Mutations in a minibinder against the molybdopterin synthase catalytic subunit

The target is the molybdopterin synthase catalytic subunit from Pseudomonadota.

Target sequence: MSVRLQQAPFDPGAETNAFLAASAGAGAAVTFTGLVRSRPDDPVSTLTLESYPELAEAQIGKAIAEAVVRFGLIKASVIHRYGQLAVGEPIVQVMTLAPHRQAAFDGASFLMDYLKTDAPFWKKEATPEGERWVEAKPEDDDARAKWNKP

Starting binder sequence: PVKAYWTFKGFRINMKAYPFGDKLVFFPIIATAKKEEAEKYSREALEDIKRKAREVLSKMGLSGEIIKPSKEVAISGNEVHYRILIIVELN

Predicted structure:
């Protein structure tokens, strides 16, 4: 399956190697791993991702299918965690395989912009001041909207 | 997804809606206000969110019934954050 949702951690290196094992006809692959970040000016101790798993799988799967057709990818895959994650843990990995590098980069960028803005997750952060549910901001839509251009 | 951003009596609200089988799922909905406004207006804000959900349904040319919504609260500093799920069972 091209999308995998799970609570358990994954190994980014192992997943990359598995993805590349069937790469006939490819000239390029892109792998992006998103991590739980904590900044000195916005400290976070944990990130909790709530999901409606069947919806999330369907929606991400649809985005992958769109990326494959749109950019001529050989294949693409998304691994996304839910549940409670610690700082530094991988949250998400996007992998694209393409005949040429630009398609692989564009596919990965398209999928990451989708995941950041349109994917159905609630995000809760634990901070020194308590817990907060992360708001979606209209500015986030700007990155996604570039893919809607003529 | 269909997206909406608005304010209501000190709440900043964002909402997304996804068709999914025989349902329209409003997930995620995040509503954020200062403690004072949340204490005073949280019930009204939930009703306004339901009103907006029905408006979205109508604009999509759909009809259906709201299944009992759920919410959870988190507090950070002087802000209260509600995460809300609304599911509409389509006719």
């Amino acid at each position: 399956m091209s999308v995998r949702l799970q609570q358990a951690p994954f190994d980014p290196g192992a997943e990359t190697n598995a993805f590349l094992a069937a790469s006939a006809g490819a000239g390029a692959a892109v792998t992006f791993t998103g991590l739980v970040r904590s900044r000195p000016d916005d400290p976070v101790s944990t990130l909790t991702l709530e999901s409606y798993p069947e919806l999330a799988e369907a929606q991400i799967g649809k985005a992958i299918a769109e990326a494959v057709v749109r950019f001529g990818l050989i294949k693409a895959s998304v691994i996304h965690r839910y549940g409670q994650l610690a700082v530094g843990e991988p949250i998400v990995q996007v992998m694209t395989l393409a005949p040429h590098r630009q398609a692989a980069f564009d596919g990965a960028s398209f999928l990451m912009d989708y995941l950041k803005t349109d994917a159905p997750f609630w995000k809760k952060e634990a901070t020194p001041e308590g817990e907060r549910w992360v708001e979606a901001k209209p500015e986030d839509d700007d990155a996604r909207a570039k893919w809607n251009k003529p | 997804p269909v997206k909406a951003y608005w304010t209501f009596k000190g709440f900043r609200i964002n909402m997304k809606a996804y068709p999914f089988g025989d349902k329209l799922v409003f997930f995620p909905i995040i509503a954020t206000a200062k403690k004072e406004e949340a204490e005073k207006y949280s019930r009204e804000a939930l009703e306004d969110i339901k009103r907006k959900a029905r408006e979205v349904l109508s604009k999509m040319g759909l009809s259906g019934e709201i299944i009992k919504p759920s919410k959870e609260v988190a507090i950070s500093g002087n802000e209260v954050h509600y995460r809300i799920l609304i599911i509409v069972e389509l006719n």

All structures and effects on binding described here come from computed models of the complex, not from measurement.

1. The first mutant, I30F, is made from the starting design, which serves as the reference. On the binder's third strand, I30 rests against target W122, W133 and E135. The mutant comes out behind in the prediction. Phenylalanine keeps both tryptophans but loses E135, and binder N14, H81 and L85 each give up a contact, suggesting that the ring is too bulky here.

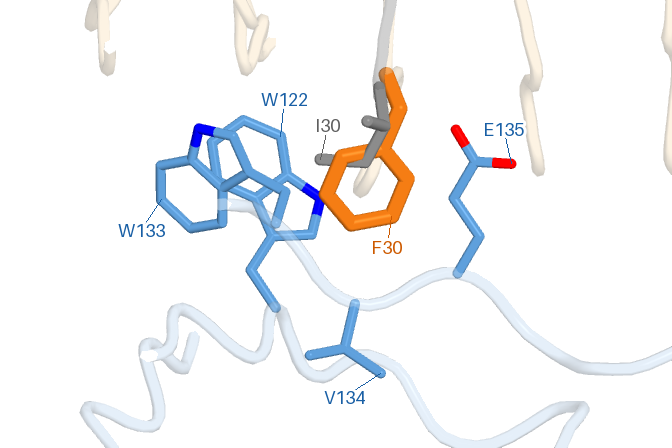
I30F beside target W122, W133 and E135, with the old side chain gray, the new one orange and target residues blue. The close-ups each come from a single predicted structure, whose polar contacts are dashed; the text follows the consensus of the predictions, so the two can differ.

2. Y18G removes a second-strand side chain that lies against target L55, Q59 and P120 and hydrogen-bonds to the backbone of D118. Predicted affinity decreases sharply, and the binder can no longer be placed reliably. Lost nonpolar packing is a likely cause, and glycine may also loosen the strand.

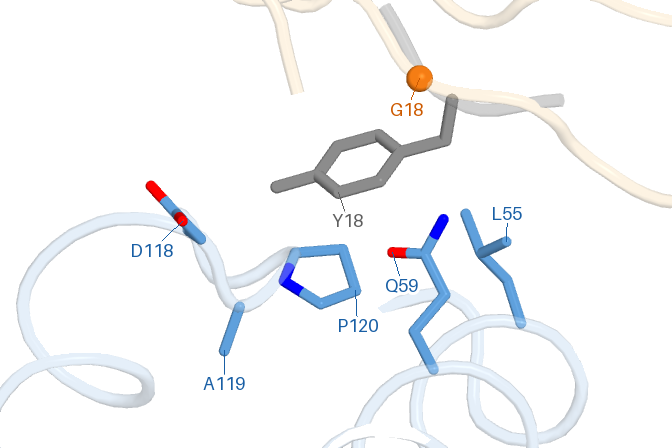
Y18G with target L55, Q59, D118 and P120.

3. F27I replaces a third-strand ring that contacts target S51, Y52, P120, F121 and W122. Predicted affinity is essentially unchanged. Isoleucine makes no consistent contact, but binder F26 takes over target Y52 and L55 from binder V25. The strand appears to shift, which may offset the loss.

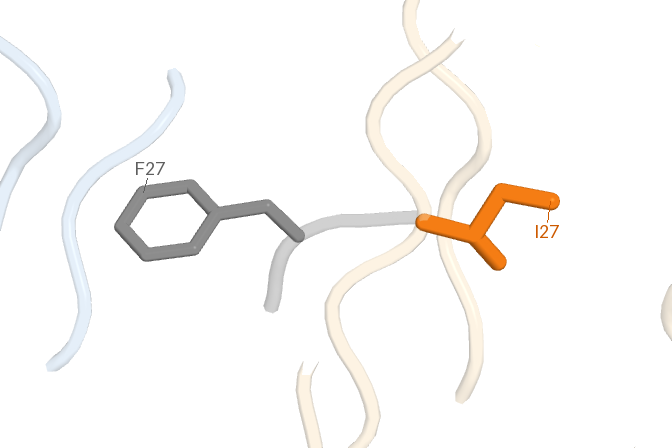
F27I, with the old binder overlaid on the new pose and no target residue near enough to draw.

4. On the binder's second strand, N14 touches target A136 and hydrogen-bonds to its backbone. The N14S mutant comes out level with the reference in the prediction. Serine keeps the contact without the bond, which therefore seems dispensable.

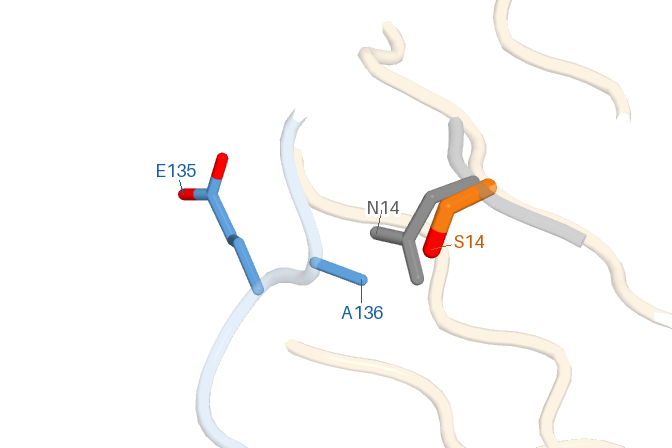
N14S near target E135 and A136.

5. R12A shortens a second-strand residue that forms a salt bridge with target E135. The mutation is predicted to destabilize the complex. Alanine has no lasting contact with the target, and binder N14 loses its hydrogen bond. Since N14S tolerates that second loss, the missing charge pair is the likelier cause.

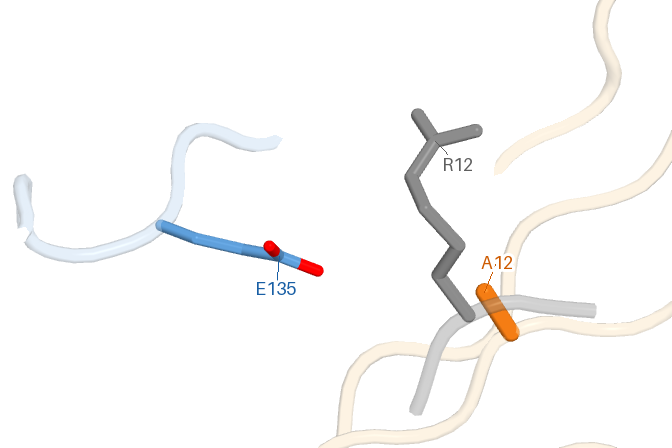
R12A opposite target E135.

6. F20L alters the second strand where it meets the target helix at E54 and L55. Predicted affinity holds steady. Leucine retains both contacts, although binder N14 loses its hydrogen bond and binder L85 leaves target W122. A nonpolar side chain seems sufficient here without a ring.

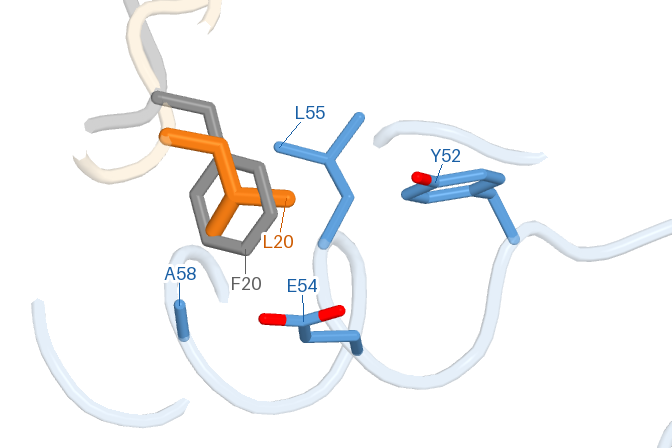
F20L with target Y52, E54 and L55.

7. Binder L85, on the sixth strand, leans against target W122. With L85S, the predicted stability of the complex hardly changes. Serine still reaches W122, and binder F20 picks up target Y52, so leucine's extra bulk appears to add little.

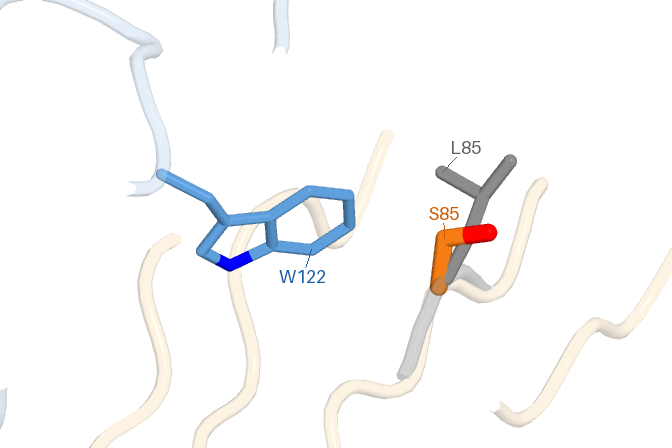
L85S beside target W122.

8. I29L changes a third-strand residue that only grazes target W122. The mutant comes out neither ahead nor behind in the prediction. Leucine is just as peripheral, which probably explains why the different branching matters so little.

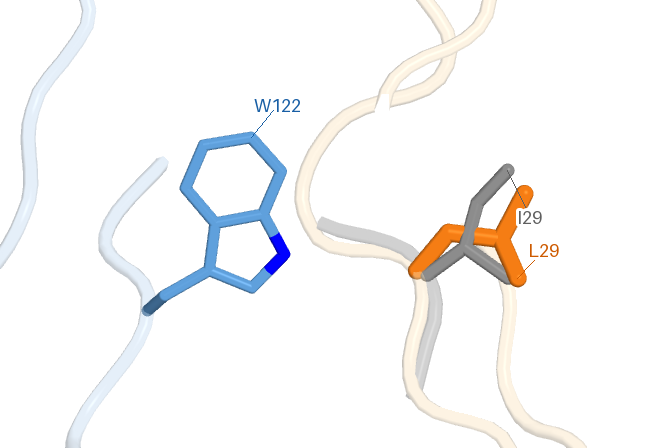
I29L near target W122.

9. F27M, still made from the starting design, exchanges the ring lying against target S51, Y52, P120, F121 and W122 for methionine. Predicted affinity increases greatly, and this mutant becomes the reference. Methionine keeps P120, F121 and W122 and trades the other two for L55. Binder F20 gains target Y52, binder I30 gains target V134, and the backbone of binder I84 hydrogen-bonds to target W122. A flexible, unbranched chain plausibly fits this hydrophobic patch better than a rigid ring or branched isoleucine.

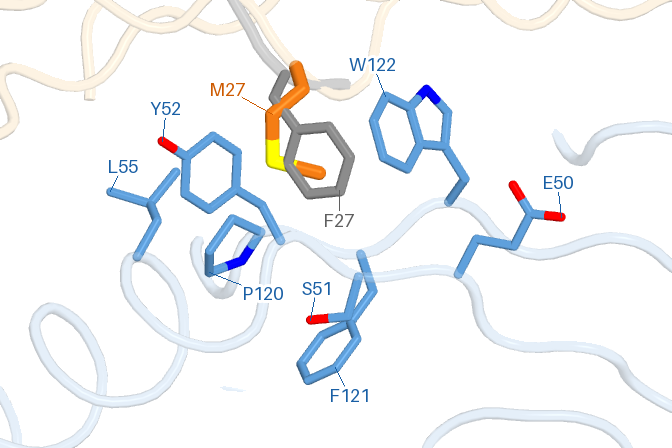
F27M among target Y52, L55, P120, F121 and W122.

10. P28M changes the next binder residue, a proline that now touches target F121 and W122. The mutation is predicted to stabilize the complex and joins F27M in the reference. Methionine additionally reaches target P120, and binder Y18 engages target D118 and A119 more fully, while binder F20 and V25 lose contacts. The longer side chain may fill the patch better, and removing proline may relax the strand.

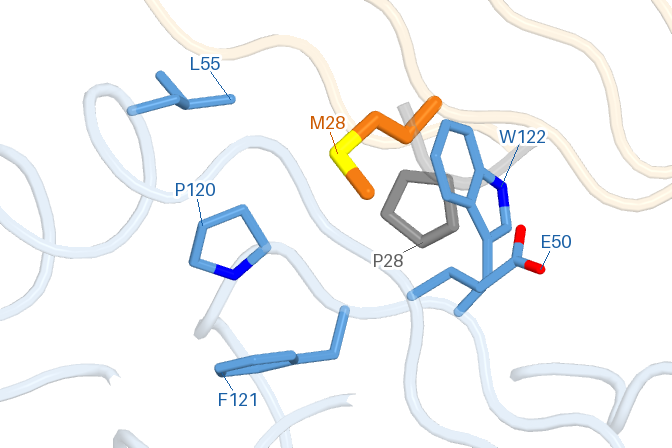
P28M with target P120, F121 and W122.

11. K50E reverses a charge on the binder's first helix, at a residue with no persistent target contact. Predicted affinity stays about the same. The glutamate also finds no partner, as expected for a position outside the interface.

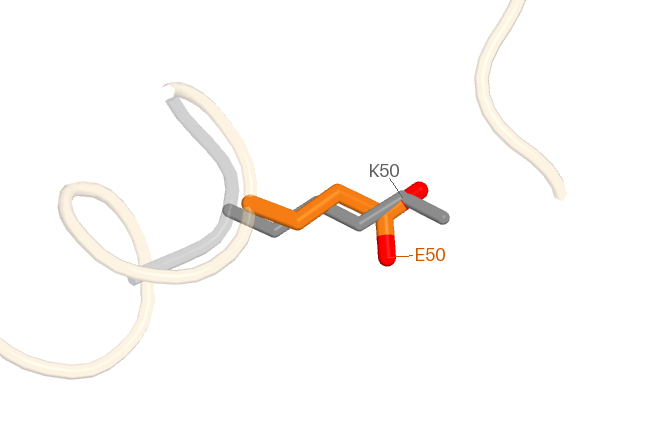
K50E, with no target residue close enough to show.

12. Y18V replaces the tyrosine that now contacts target L55, Q59, D118, A119 and P120 and hydrogen-bonds to the backbones of D118 and A119. The mutant draws level with the reference in the prediction. Valine keeps L55, Q59 and P120, while binder K16 takes up contacts with target D118 and A119. Set against glycine, this suggests that nonpolar packing matters more than tyrosine's hydrogen bonds.

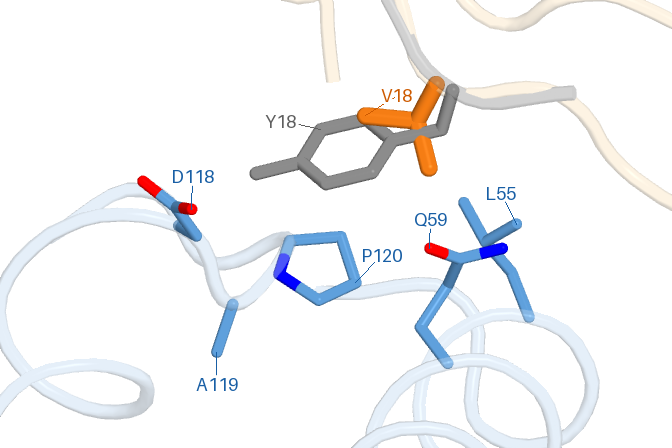
Y18V beside target L55, Q59, A119 and P120.

13. A74I enlarges a fifth-strand residue that sits against target E131. Predicted affinity decreases. Isoleucine adds target K124 and W133, but binder I75 and S76 lose their backbone-to-backbone hydrogen bonds with E131, and S76 bonds to that backbone in another way. The added bulk probably disrupts the pairing of binder and target strands.

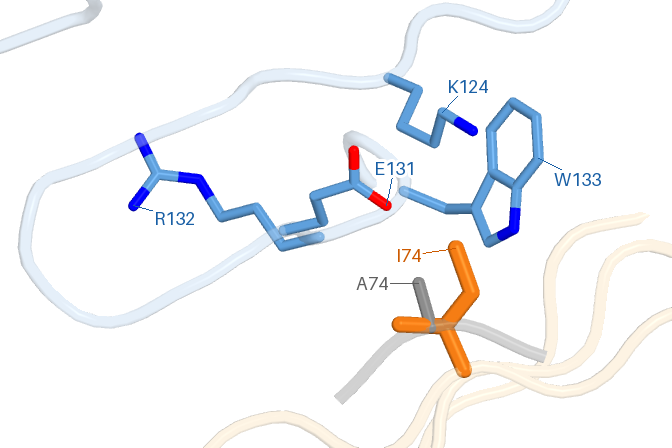
A74I with target K124, E131 and W133.

14. On the binder's first strand, K3 forms salt bridges with target D118 and D141 and hydrogen-bonds to the backbone of T117. K3Y is predicted to destabilize the complex. Tyrosine hydrogen-bonds to target D118 and R144, but both salt bridges vanish, and binder Y5 loses its packing against target A136, K137 and P138. A positive charge seems better suited between the two aspartates.

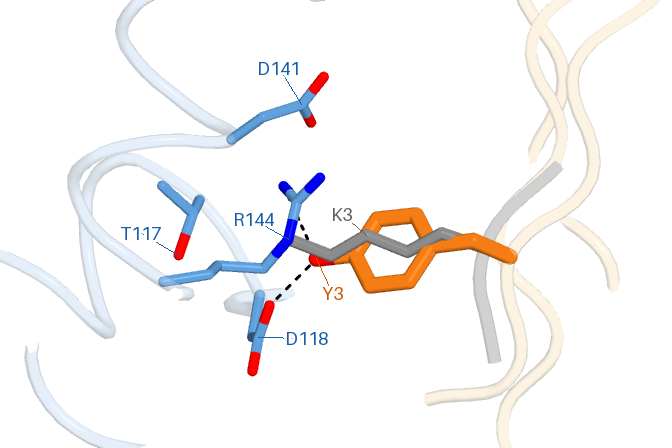
K3Y among target T117, D118, D141 and R144.

15. S76D places an acid on the fifth strand, where serine touches target G130 and pairs with the backbone of E131. There is no appreciable change in predicted affinity. Aspartate preserves the pairing, hydrogen-bonds to target T127 and forms a salt bridge with R132. Repulsion from nearby target E129 may cancel these gains.

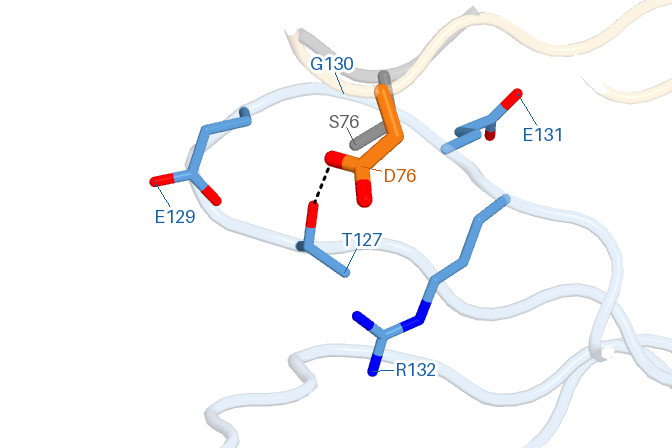
S76D near target T127, E129, E131 and R132.

16. M28V substitutes a short, branched side chain for the methionine lying against target P120, F121 and W122. In the prediction, this mutant falls behind the reference. Valine makes only a backbone hydrogen bond to W122, and binder K3 and Y5 lose some packing. Like proline, valine probably lacks the reach to cover the patch.

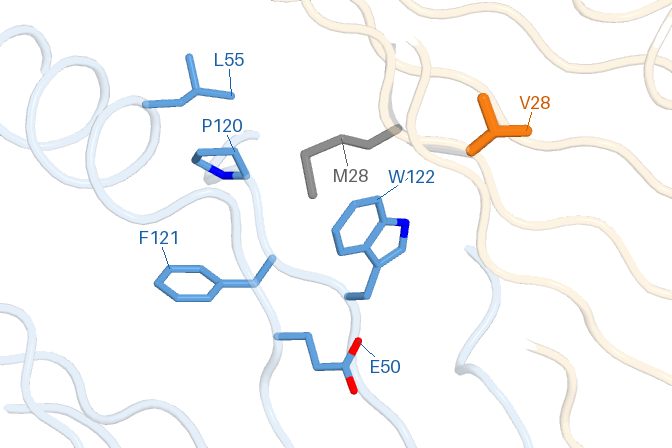
M28V with target P120, F121 and W122.

17. Y18R introduces a charge where tyrosine spans target L55, Q59 and D118 through P120. The mutation is predicted to destabilize the complex. Arginine keeps the hydrogen bonds to the target backbone and adds one to Q59, but loses L55 and the packing against D118 and A119. Tyrosine and valine both touch L55, so that hydrophobic contact seems more valuable than extra polar bonds.

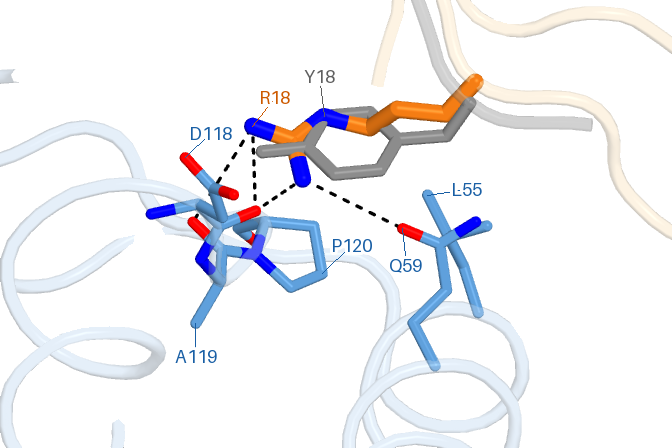
Y18R beside target L55, Q59, D118 and A119.

18. S76Q lengthens the binder residue that meets target G130 and pairs with the backbone of E131. Predicted affinity remains much the same. Glutamine keeps both, hydrogen-bonds to target T127 and touches E129 and R132. Serine, aspartate and glutamine share the backbone pairing, which is probably what counts here.

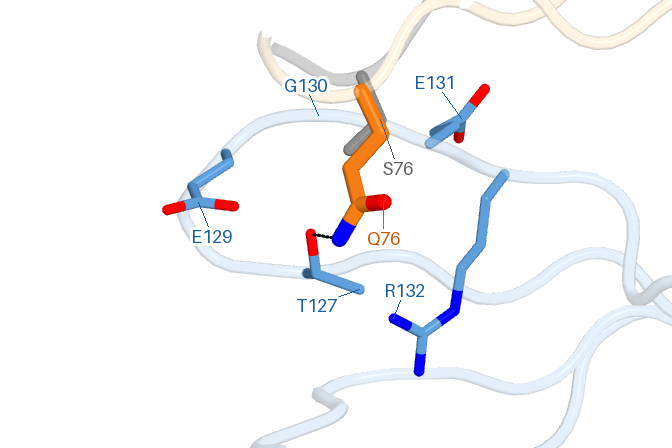
S76Q with target T127, E129, G130, E131 and R132.

The best design overall carries F27M and P28M and comes out far ahead of the start in the prediction, with a confidently modelled interface.

Final binder sequence: PVKAYWTFKGFRINMKAYPFGDKLVFMMIIATAKKEEAEKYSREALEDIKRKAREVLSKMGLSGEIIKPSKEVAISGNEVHYRILIIVELN

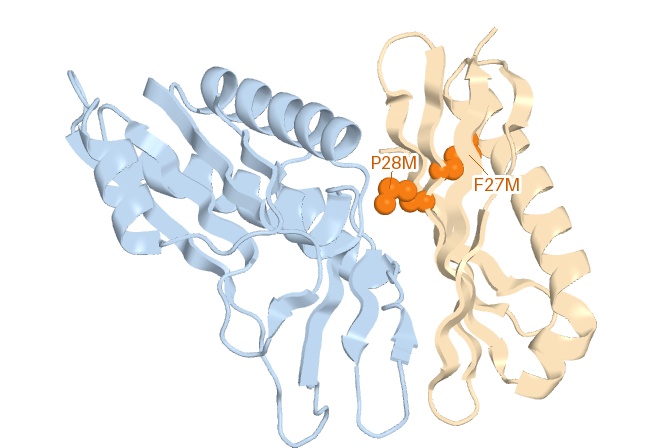
The final complex, with the target pale blue, the binder pale orange and the F27M and P28M side chains as orange spheres.

Against this target, the predictions favor flexible hydrophobic side chains near target P120, F121 and W122, with methionine at binder positions 27 and 28. In the final model M28 occupies that patch, binder F26 covers target Y52 and L55, and M27 has no consistent contact, so contacts alone do not explain its role there. Binder position 18 needs a side chain that can lie against target L55, as tyrosine and valine do, and position 20 accepts phenylalanine or leucine. Positive charges are favored at binder position 3, facing target D118 and D141, and at position 12, facing target E135. So is backbone pairing of binder residues 75 and 76 with target E131.

The predictions disfavor removing those charges, adding bulk at binder positions 30 or 74, shortening position 28, and placing glycine or arginine at 18. The substitutions tried at binder positions 14, 29, 50, 76 and 85 make little predicted difference, even when they add contacts.